# Minibinder mutations at the surface of a DUF4019 protein

The binder covered a surface of a bacterial DUF4019 domain-containing protein made up of an exposed strand edge, a largely hydrophobic helical patch, and a sheet face bordered by a proline-bearing loop. All structures and binding outcomes here came from computed models of the complex, not from measurements.

Target sequence: MTRRTIGLCILSLFAWMGLATAQGPDKEAAALAAAEEWLGIVDAGLYGQSWNETSGYFRRAVMLDEWEQALQSVRAPLGGVLGRKVRRTVHATSLPGAPDGEYVVIQYEASFEHKKSAIETVTPMRDEDGRWRVGGYYIQ

Starting binder, 64 residues: MRSRGLIFIDEDGVFYANIFFSRERFRELRRRLGDERVREVYRRFAEEFGFDYEAIMRYLYSDE

The predicted pose of the binder on its target:
Amino acid sequence: MTRRTIGLCILSLFAWMGLATAQGPDKEAAALAAAEEWLGIVDAGLYGQSWNETSGYFRRAVMLDEWEQALQSVRAPLGGVLGRKVRRTVHATSLPGAPDGEYVVIQYEASFEHKKSAIETVTPMRDEDGRWRVGGYYIQ
Amino acid sequence: MRSRGLIFIDEDGVFYANIFFSRERFRELRRRLGDERVREVYRRFAEEFGFDYEAIMRYLYSDE
């Protein structure tokens, strides 16, 4: 029994970060659908509505007005989206700084009127009601 | 106090809005793992997904 000890706790954090785990295809499909629907709301400039469609954890941590102002400042200068395709997906149950749960990190190659090459990262998470909702958005 | 700062924009205008940037969780990990180990966790995470590690560390280590 001994042994497995303390070092294993540290490794388990790293293992979850590094795993491309075989979650069921139903979970990946649901996460992709949630991200696509959510991105459609963002692309339409409906930033308040996009906040309503984030996870409960995200909504408790980020105020609506703060979200609207930040997203306006980032997306408006880009202009309209010209194209977006999935580059990769990574399933995870533990991410640094996040509660343990079910996550799919989705990276897109995207193009906008005023930024021809962008990487968007959208992270759906399984919400408290069992539905997949977005818990992260990163654009570079 | 902004213990829930999940949103930031870095010096280059890159937008971050993620549950990964919770300062409360970061402080908890830092307390348990120490600075060397927690920096390595976030460095590997940043490399995996192409995030700016230094921008994330500046944000998470800043006080509110």

Each design was made from, and compared with, the best one so far, called the reference. Binder residues named below are numbered 52 or lower, and target residues 57 or higher.

## The paired strand and its flanking loops

The binder was altered by Ala17 to Met in its second strand and Phe49 to Thr in its second helix. Its predicted grip loosened. Ala17 had paired backbones with target Tyr137 and touched Trp67, while Phe49 had rested on target Val90 and Val105. The variant could not be placed reliably, so its contacts were unknown.

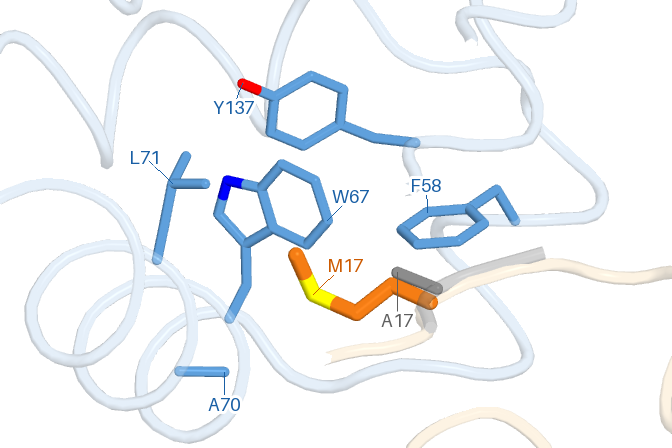
Ala17 to Met near target Phe58, Trp67 and Tyr137, with the old side chain gray, the new one orange and target residues blue. Here and below, any dashes link polar atoms that lie close in one sampled model; only those that persist from model to model count as bonds in the text.

According to the structural model, Ala17 to Leu with Asp52 to Met decreased binding. Loop residue Asp52 had only grazed target Tyr138, and again no dependable complex emerged. Both designs enlarged Ala17, suggesting limited room beside target Trp67, although neither tested that mutation alone.

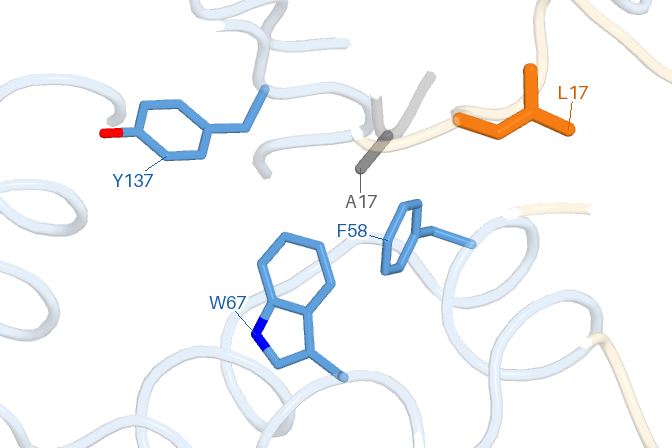
Ala17 to Leu beside target Phe58, Trp67 and Tyr137.

With Leu6 to Asp, Phe15 to Leu and Asn18 to Leu, predicted binding improved, and this design became the reference. Asp6 traded hydrophobic contact with target Ala61 and Val62 for a backbone hydrogen bond to Ala61. On the strand, the smaller Leu15 gave up target Trp67 and Leu71 but stayed paired with Ile139. Leu18 spread along target Gly136, Tyr137 and Tyr138, plausibly covering the strand edge better than a polar asparagine.

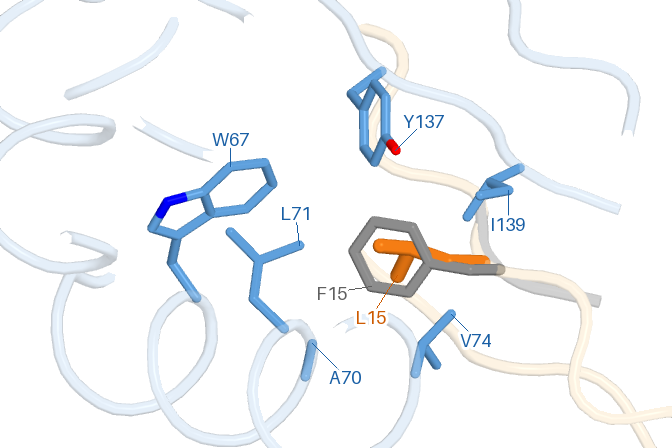
Phe15 to Leu among target Trp67, Leu71, Val74 and Ile139.

The modelled affinity of the Ser3 to Phe, Asp6 to Leu and Arg25 to Met variant decreased sharply. Position 3 remained peripheral, and Leu6 lost the bond to target Ala61. In the first helix, Arg25 had lain along target Gly97, Ala98 and Pro99, whereas methionine reached only Gly97. The binder also shifted on the target.

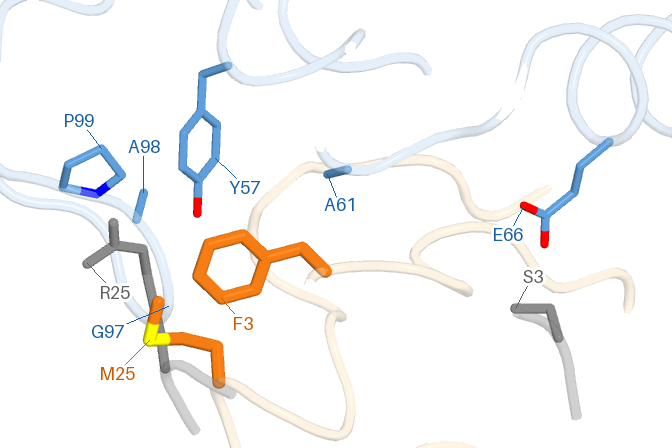
Arg25 to Met and Ser3 to Phe, with target Ala61, Glu66, Gly97 and Pro99.

Ile7 to Val, Leu29 to Ile and Glu48 to Asp loosened the predicted grip. Loop residue Val7 touched target Glu66 in place of Trp67, and position 29 stayed marginal. Asp48 kept a backbone hydrogen bond to target Arg88 but lost the salt bridge, perhaps because its carboxylate had less reach.

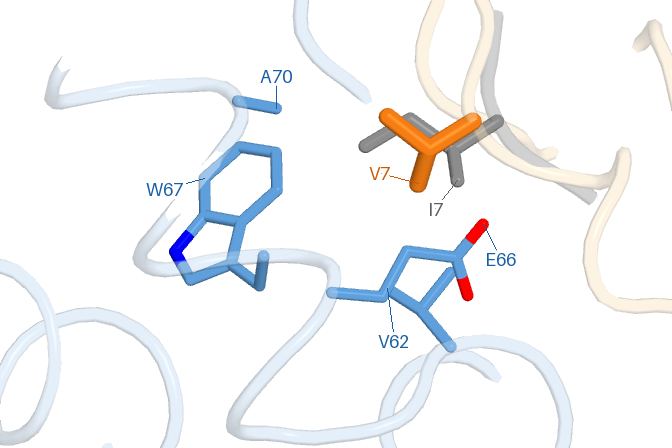
Ile7 to Val beside target Val62, Glu66 and Trp67.

## Around the target's proline loop

In the model, Ile19 to Pro with Phe20 to Glu increased binding, and both were carried forward. Just past the binder's second strand, Pro19 exchanged target Tyr57 and Phe58 for Tyr103 and Thr123. Glu20 kept target Leu95 and added Pro96, whose backbone gained a hydrogen bond from binder Tyr42. Proline may have stiffened the binder's loop in a useful shape, but its share could not be separated.

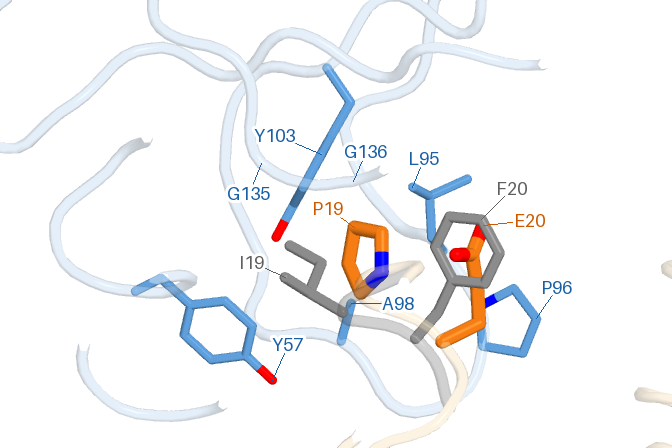
Ile19 to Pro and Phe20 to Glu, with target Tyr57, Leu95, Pro96 and Tyr103.

With Glu20 to Tyr, Arg25 to Tyr and Glu48 to Thr, computed binding suffered greatly. Tyr20 gained a hydrogen bond to target Thr123, but Thr48 had no charge to pair with Arg88. Tyr25 touched only target Gly97, where the flexible arginine had hydrogen-bonded to the backbone and also reached Tyr57, Ala98 and Pro99.

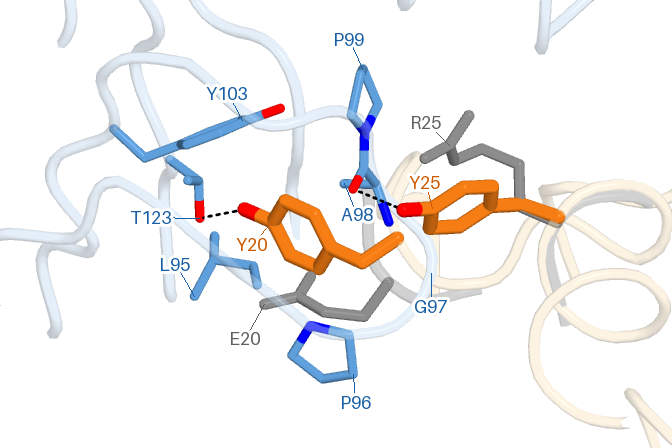
Glu20 to Tyr and Arg25 to Tyr, with target Leu95, Gly97, Pro99 and Thr123.

Predicted affinity fell steeply for the Arg2 to Asn, Leu15 to Val and Arg25 to Phe variant. Its placement was too uncertain to interpret. Arg2 had made no lasting contact, so likelier causes were a shorter side chain against target Val74 and Ile139, or another replacement of Arg25.

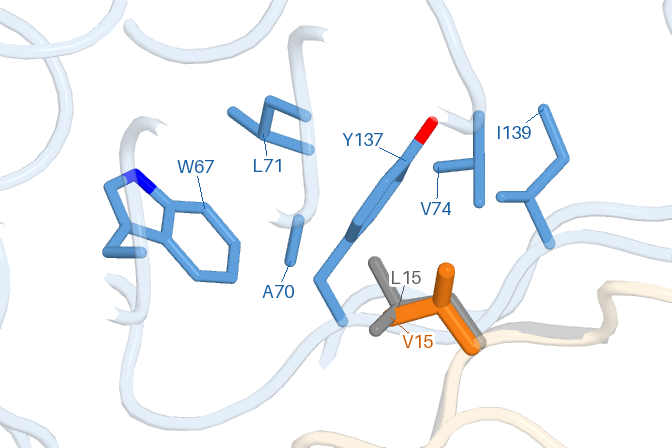
Leu15 to Val, overlaid on the reference pose, with target Val74, Tyr137 and Ile139.

## The helical patch and the sheet face

The binder was altered by Arg2 to Asn, Ile7 to Phe and Phe51 to Val, and its modelled grip loosened greatly. Asn2 merely brushed target Arg60, and Phe7 met Ala70 instead of Trp67. After the second helix, Val51 kept target Tyr138 but lost Thr121, suggesting that spanning both took a larger side chain.

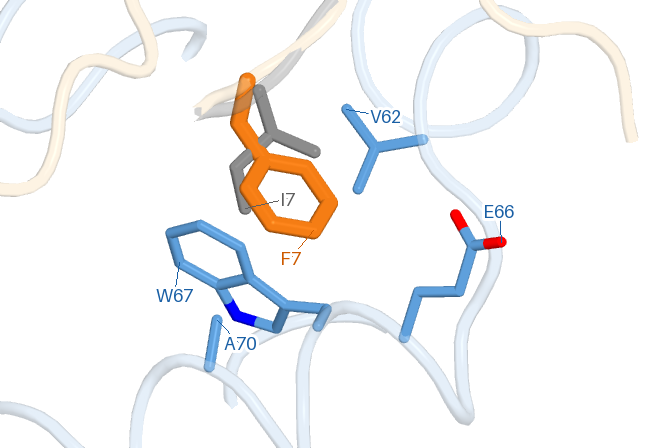
Ile7 to Phe near target Val62, Glu66, Trp67 and Ala70.

According to the model, Val14 to Ile alone decreased binding substantially. This strand position still touched target Tyr138 and Gln140, while neighbouring Leu15 gained Trp67 and lost its packing against Ile139. The extra carbon may have nudged the strand, but the contacts did not explain so large an effect.

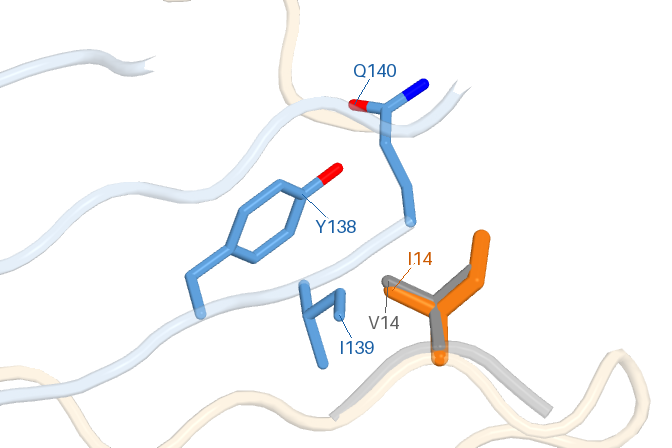
Val14 to Ile against target Tyr138, Ile139 and Gln140.

With Glu20 to Arg and Phe51 to Val, expected binding suffered heavily, and no trustworthy arrangement was found. The mutations reversed a charge beside target Leu95 and Pro96 and again removed the ring that had covered Thr121 and Tyr138. Either could have been responsible.

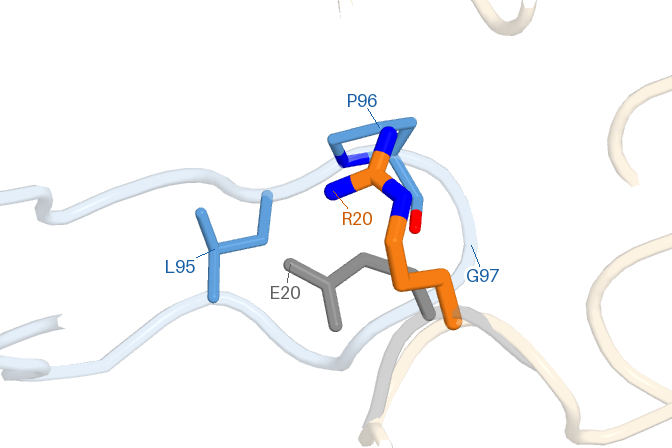
Glu20 to Arg, overlaid on the reference pose, with target Leu95, Pro96 and Gly97.

The Gly5 to Ser variant's predicted affinity increased, making it the reference. Glycine, in the N-terminal loop, had offered only a backbone hydrogen bond to target Glu66. Serine kept it, added hydrogen bonds to Glu66 and the Met63 backbone, and nestled against Val62. Its small hydroxyl apparently suited the polar groups at this edge of the helical patch.

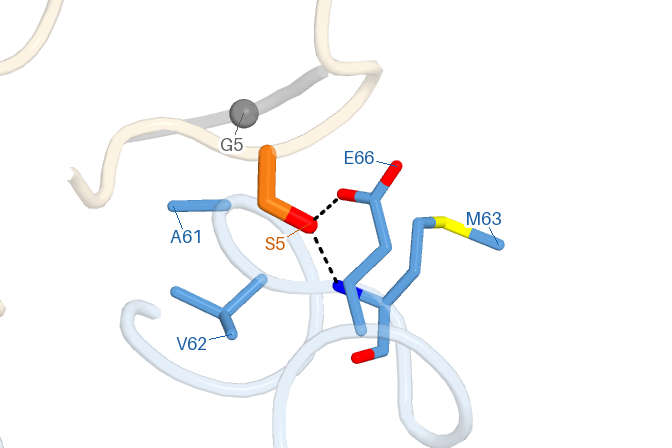
Gly5 to Ser beside target Val62, Met63 and Glu66.

## The strand edge and the rim of the interface

Leu18 to Tyr, Ser22 to Glu and Tyr42 to Ile greatly loosened the computed grip. Tyr18 added a hydrogen bond to target Thr123, but adjacent Pro19 moved from Tyr103 toward Tyr57 and Phe58. Glu22 found no stable partner. In the second helix, Ile42, lacking both ring and hydroxyl, lost the packing and hydrogen bond to target Pro96.

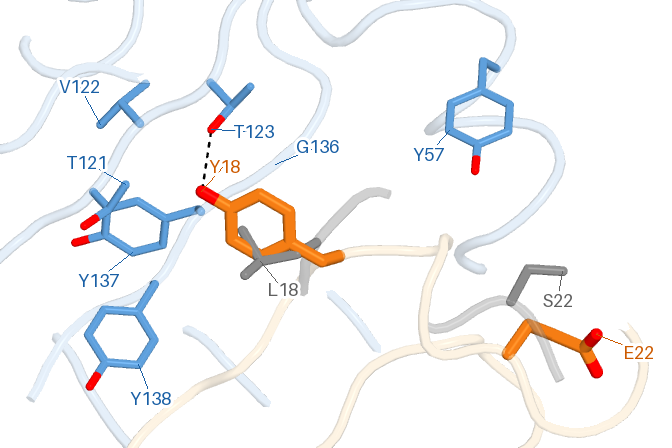
Leu18 to Tyr and Ser22 to Glu, with target Tyr57, Thr123 and Tyr138.

In the model, Val14 to Thr, Phe21 to Leu and Ser22 to Asp increased binding, and all three were kept. Threonine, close to valine in size, retained target Tyr138 and Gln140, while position 21 stayed off the interface. Asp22 leaned on target Tyr57 and hydrogen-bonded to it, where serine had hardly reached. That gain may have outweighed Leu18 easing away from the strand edge.

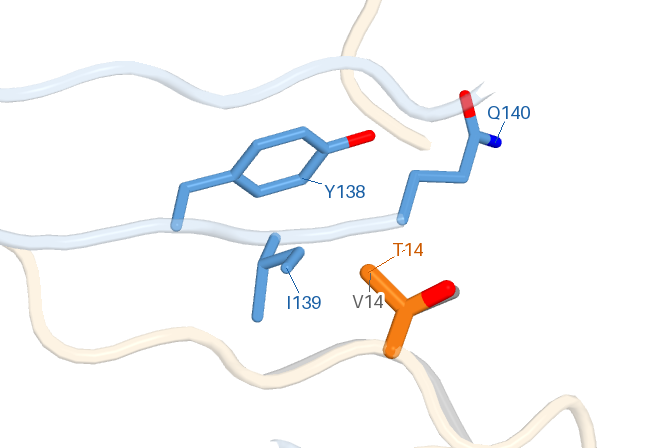
Val14 to Thr against target Tyr138, Ile139 and Gln140.

With Asp6 to Ile, Thr14 to Val and Leu18 to Asn, predicted binding suffered. Val14 kept the same partners, and Asn18 hydrogen-bonded to the backbone of target Tyr137. Ile6 gained hydrophobic contacts but lost the backbone bond to target Ala61, while Ser5 lost its bond to Met63 and its backbone bond to Glu66. Nonpolar packing seemed a poor substitute for this network.

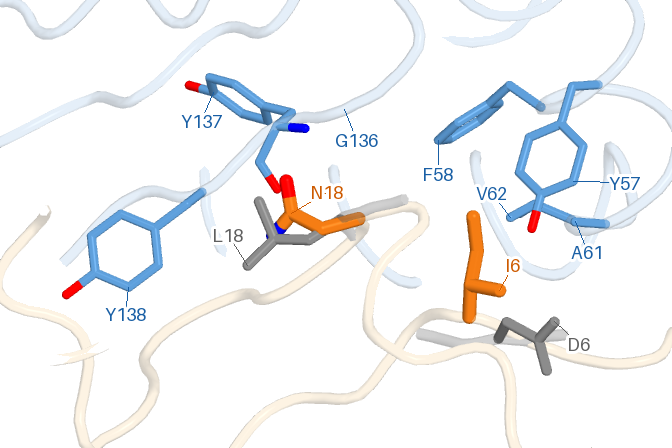
Asp6 to Ile and Leu18 to Asn, with target Phe58, Ala61, Val62 and Tyr137.

Modelled affinity decreased for the Glu11 to Asp and Leu18 to Ala variant. Loop position 11 had no persistent partner either way. Ala18 touched target Tyr138, but Thr14 lost that contact and Ala17 lost Trp67. Leucine may have helped position the strand, though new contacts at Pro19 and Glu20 left the explanation uncertain.

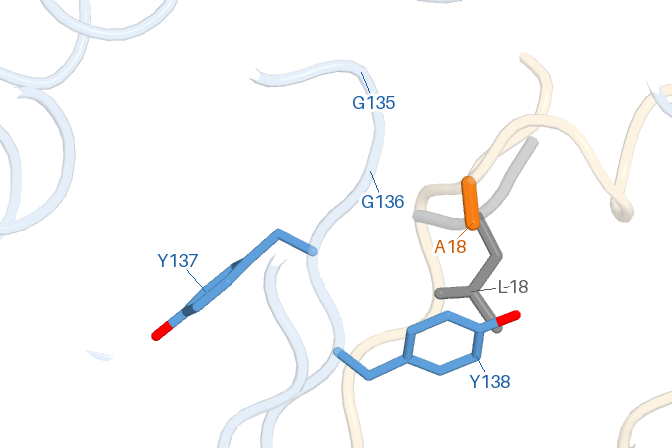
Leu18 to Ala along target Gly136, Tyr137 and Tyr138.

The binder was altered by Ile9 to Phe, Asp22 to Trp and Phe45 to Met, leaving its predicted grip far looser. Ile9, in the first strand, had sat against target Ala70 and Val74, Asp22 against Tyr57, and Phe45 against Pro96. The new rings may have crowded the interface, but no reliable complex was available to show it.

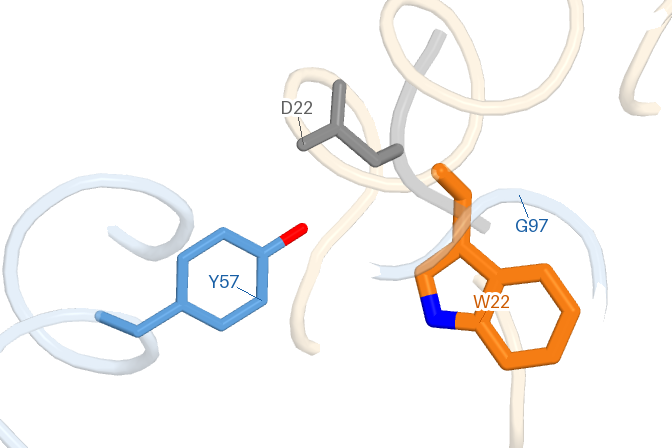
Asp22 to Trp, overlaid on the reference pose, with target Tyr57 and Gly97.

According to the model, Asp22 to Pro, Glu48 to Leu and Phe49 to Ile left binding about the same, and the reference was retained. Pro22 lost the hydrogen bond to target Tyr57 but lay against it and Ala61. Leu48 gave up the salt bridge to target Arg88, while Ile49 preserved phenylalanine's contacts. A new backbone bond from Pro19 to target Tyr57 may have offset the losses.

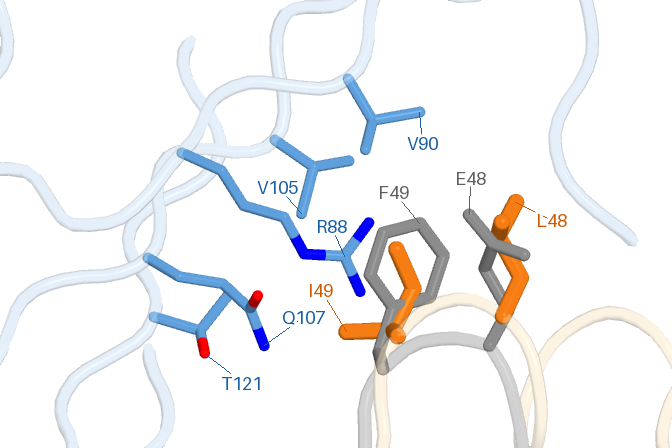
Phe49 to Ile and Glu48 to Leu, with target Arg88, Val90, Val105 and Gln107.

## The whole interface

The best design carried Gly5 to Ser, Leu6 to Asp, Val14 to Thr, Phe15 to Leu, Asn18 to Leu, Ile19 to Pro, Phe20 to Glu, Phe21 to Leu and Ser22 to Asp. It was predicted to bind far better than the starting binder.

Final sequence: MRSRSDIFIDEDGTLYALPELDRERFRELRRRLGDERVREVYRRFAEEFGFDYEAIMRYLYSDE

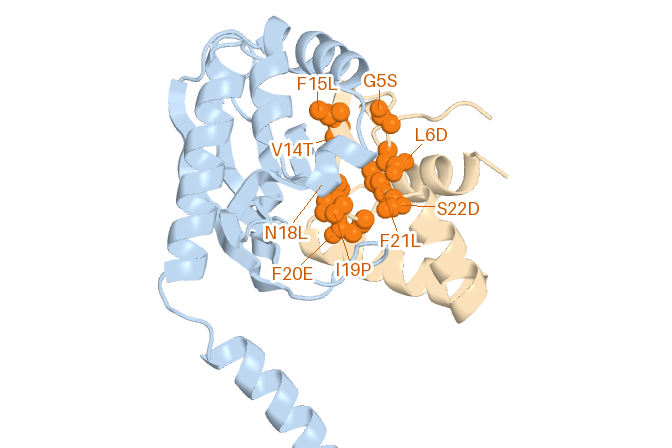
The final complex, with the target pale blue, the binder pale orange and side chains that differ from the start as orange spheres.

The predictions favored a binder strand paired with target Tyr137 and Ile139, carrying a small Ala17, a hydrophobic Leu15 and a compact Thr14. Beside the helical patch, they favored hydrogen bonding through Ser5 and Asp6, with aliphatic Ile7 and Ile9. Around the target's proline loop, the preferred design used Pro19, Glu20, a long Arg25, and aromatic Tyr42 and Phe45. The sheet face took hydrophobic residues at 49 and 51, and target Tyr57 accepted Asp or Pro at 22. The Glu48 salt bridge appeared dispensable in one combination.

Only the predicted benefit of Ser5 and the cost of Ile14 were isolated. On the weaker evidence of combined mutations, the predictions also favored avoiding larger residues at 17, hydrophobic residues at 6, valine at 51, and replacement of Arg25 or Tyr42.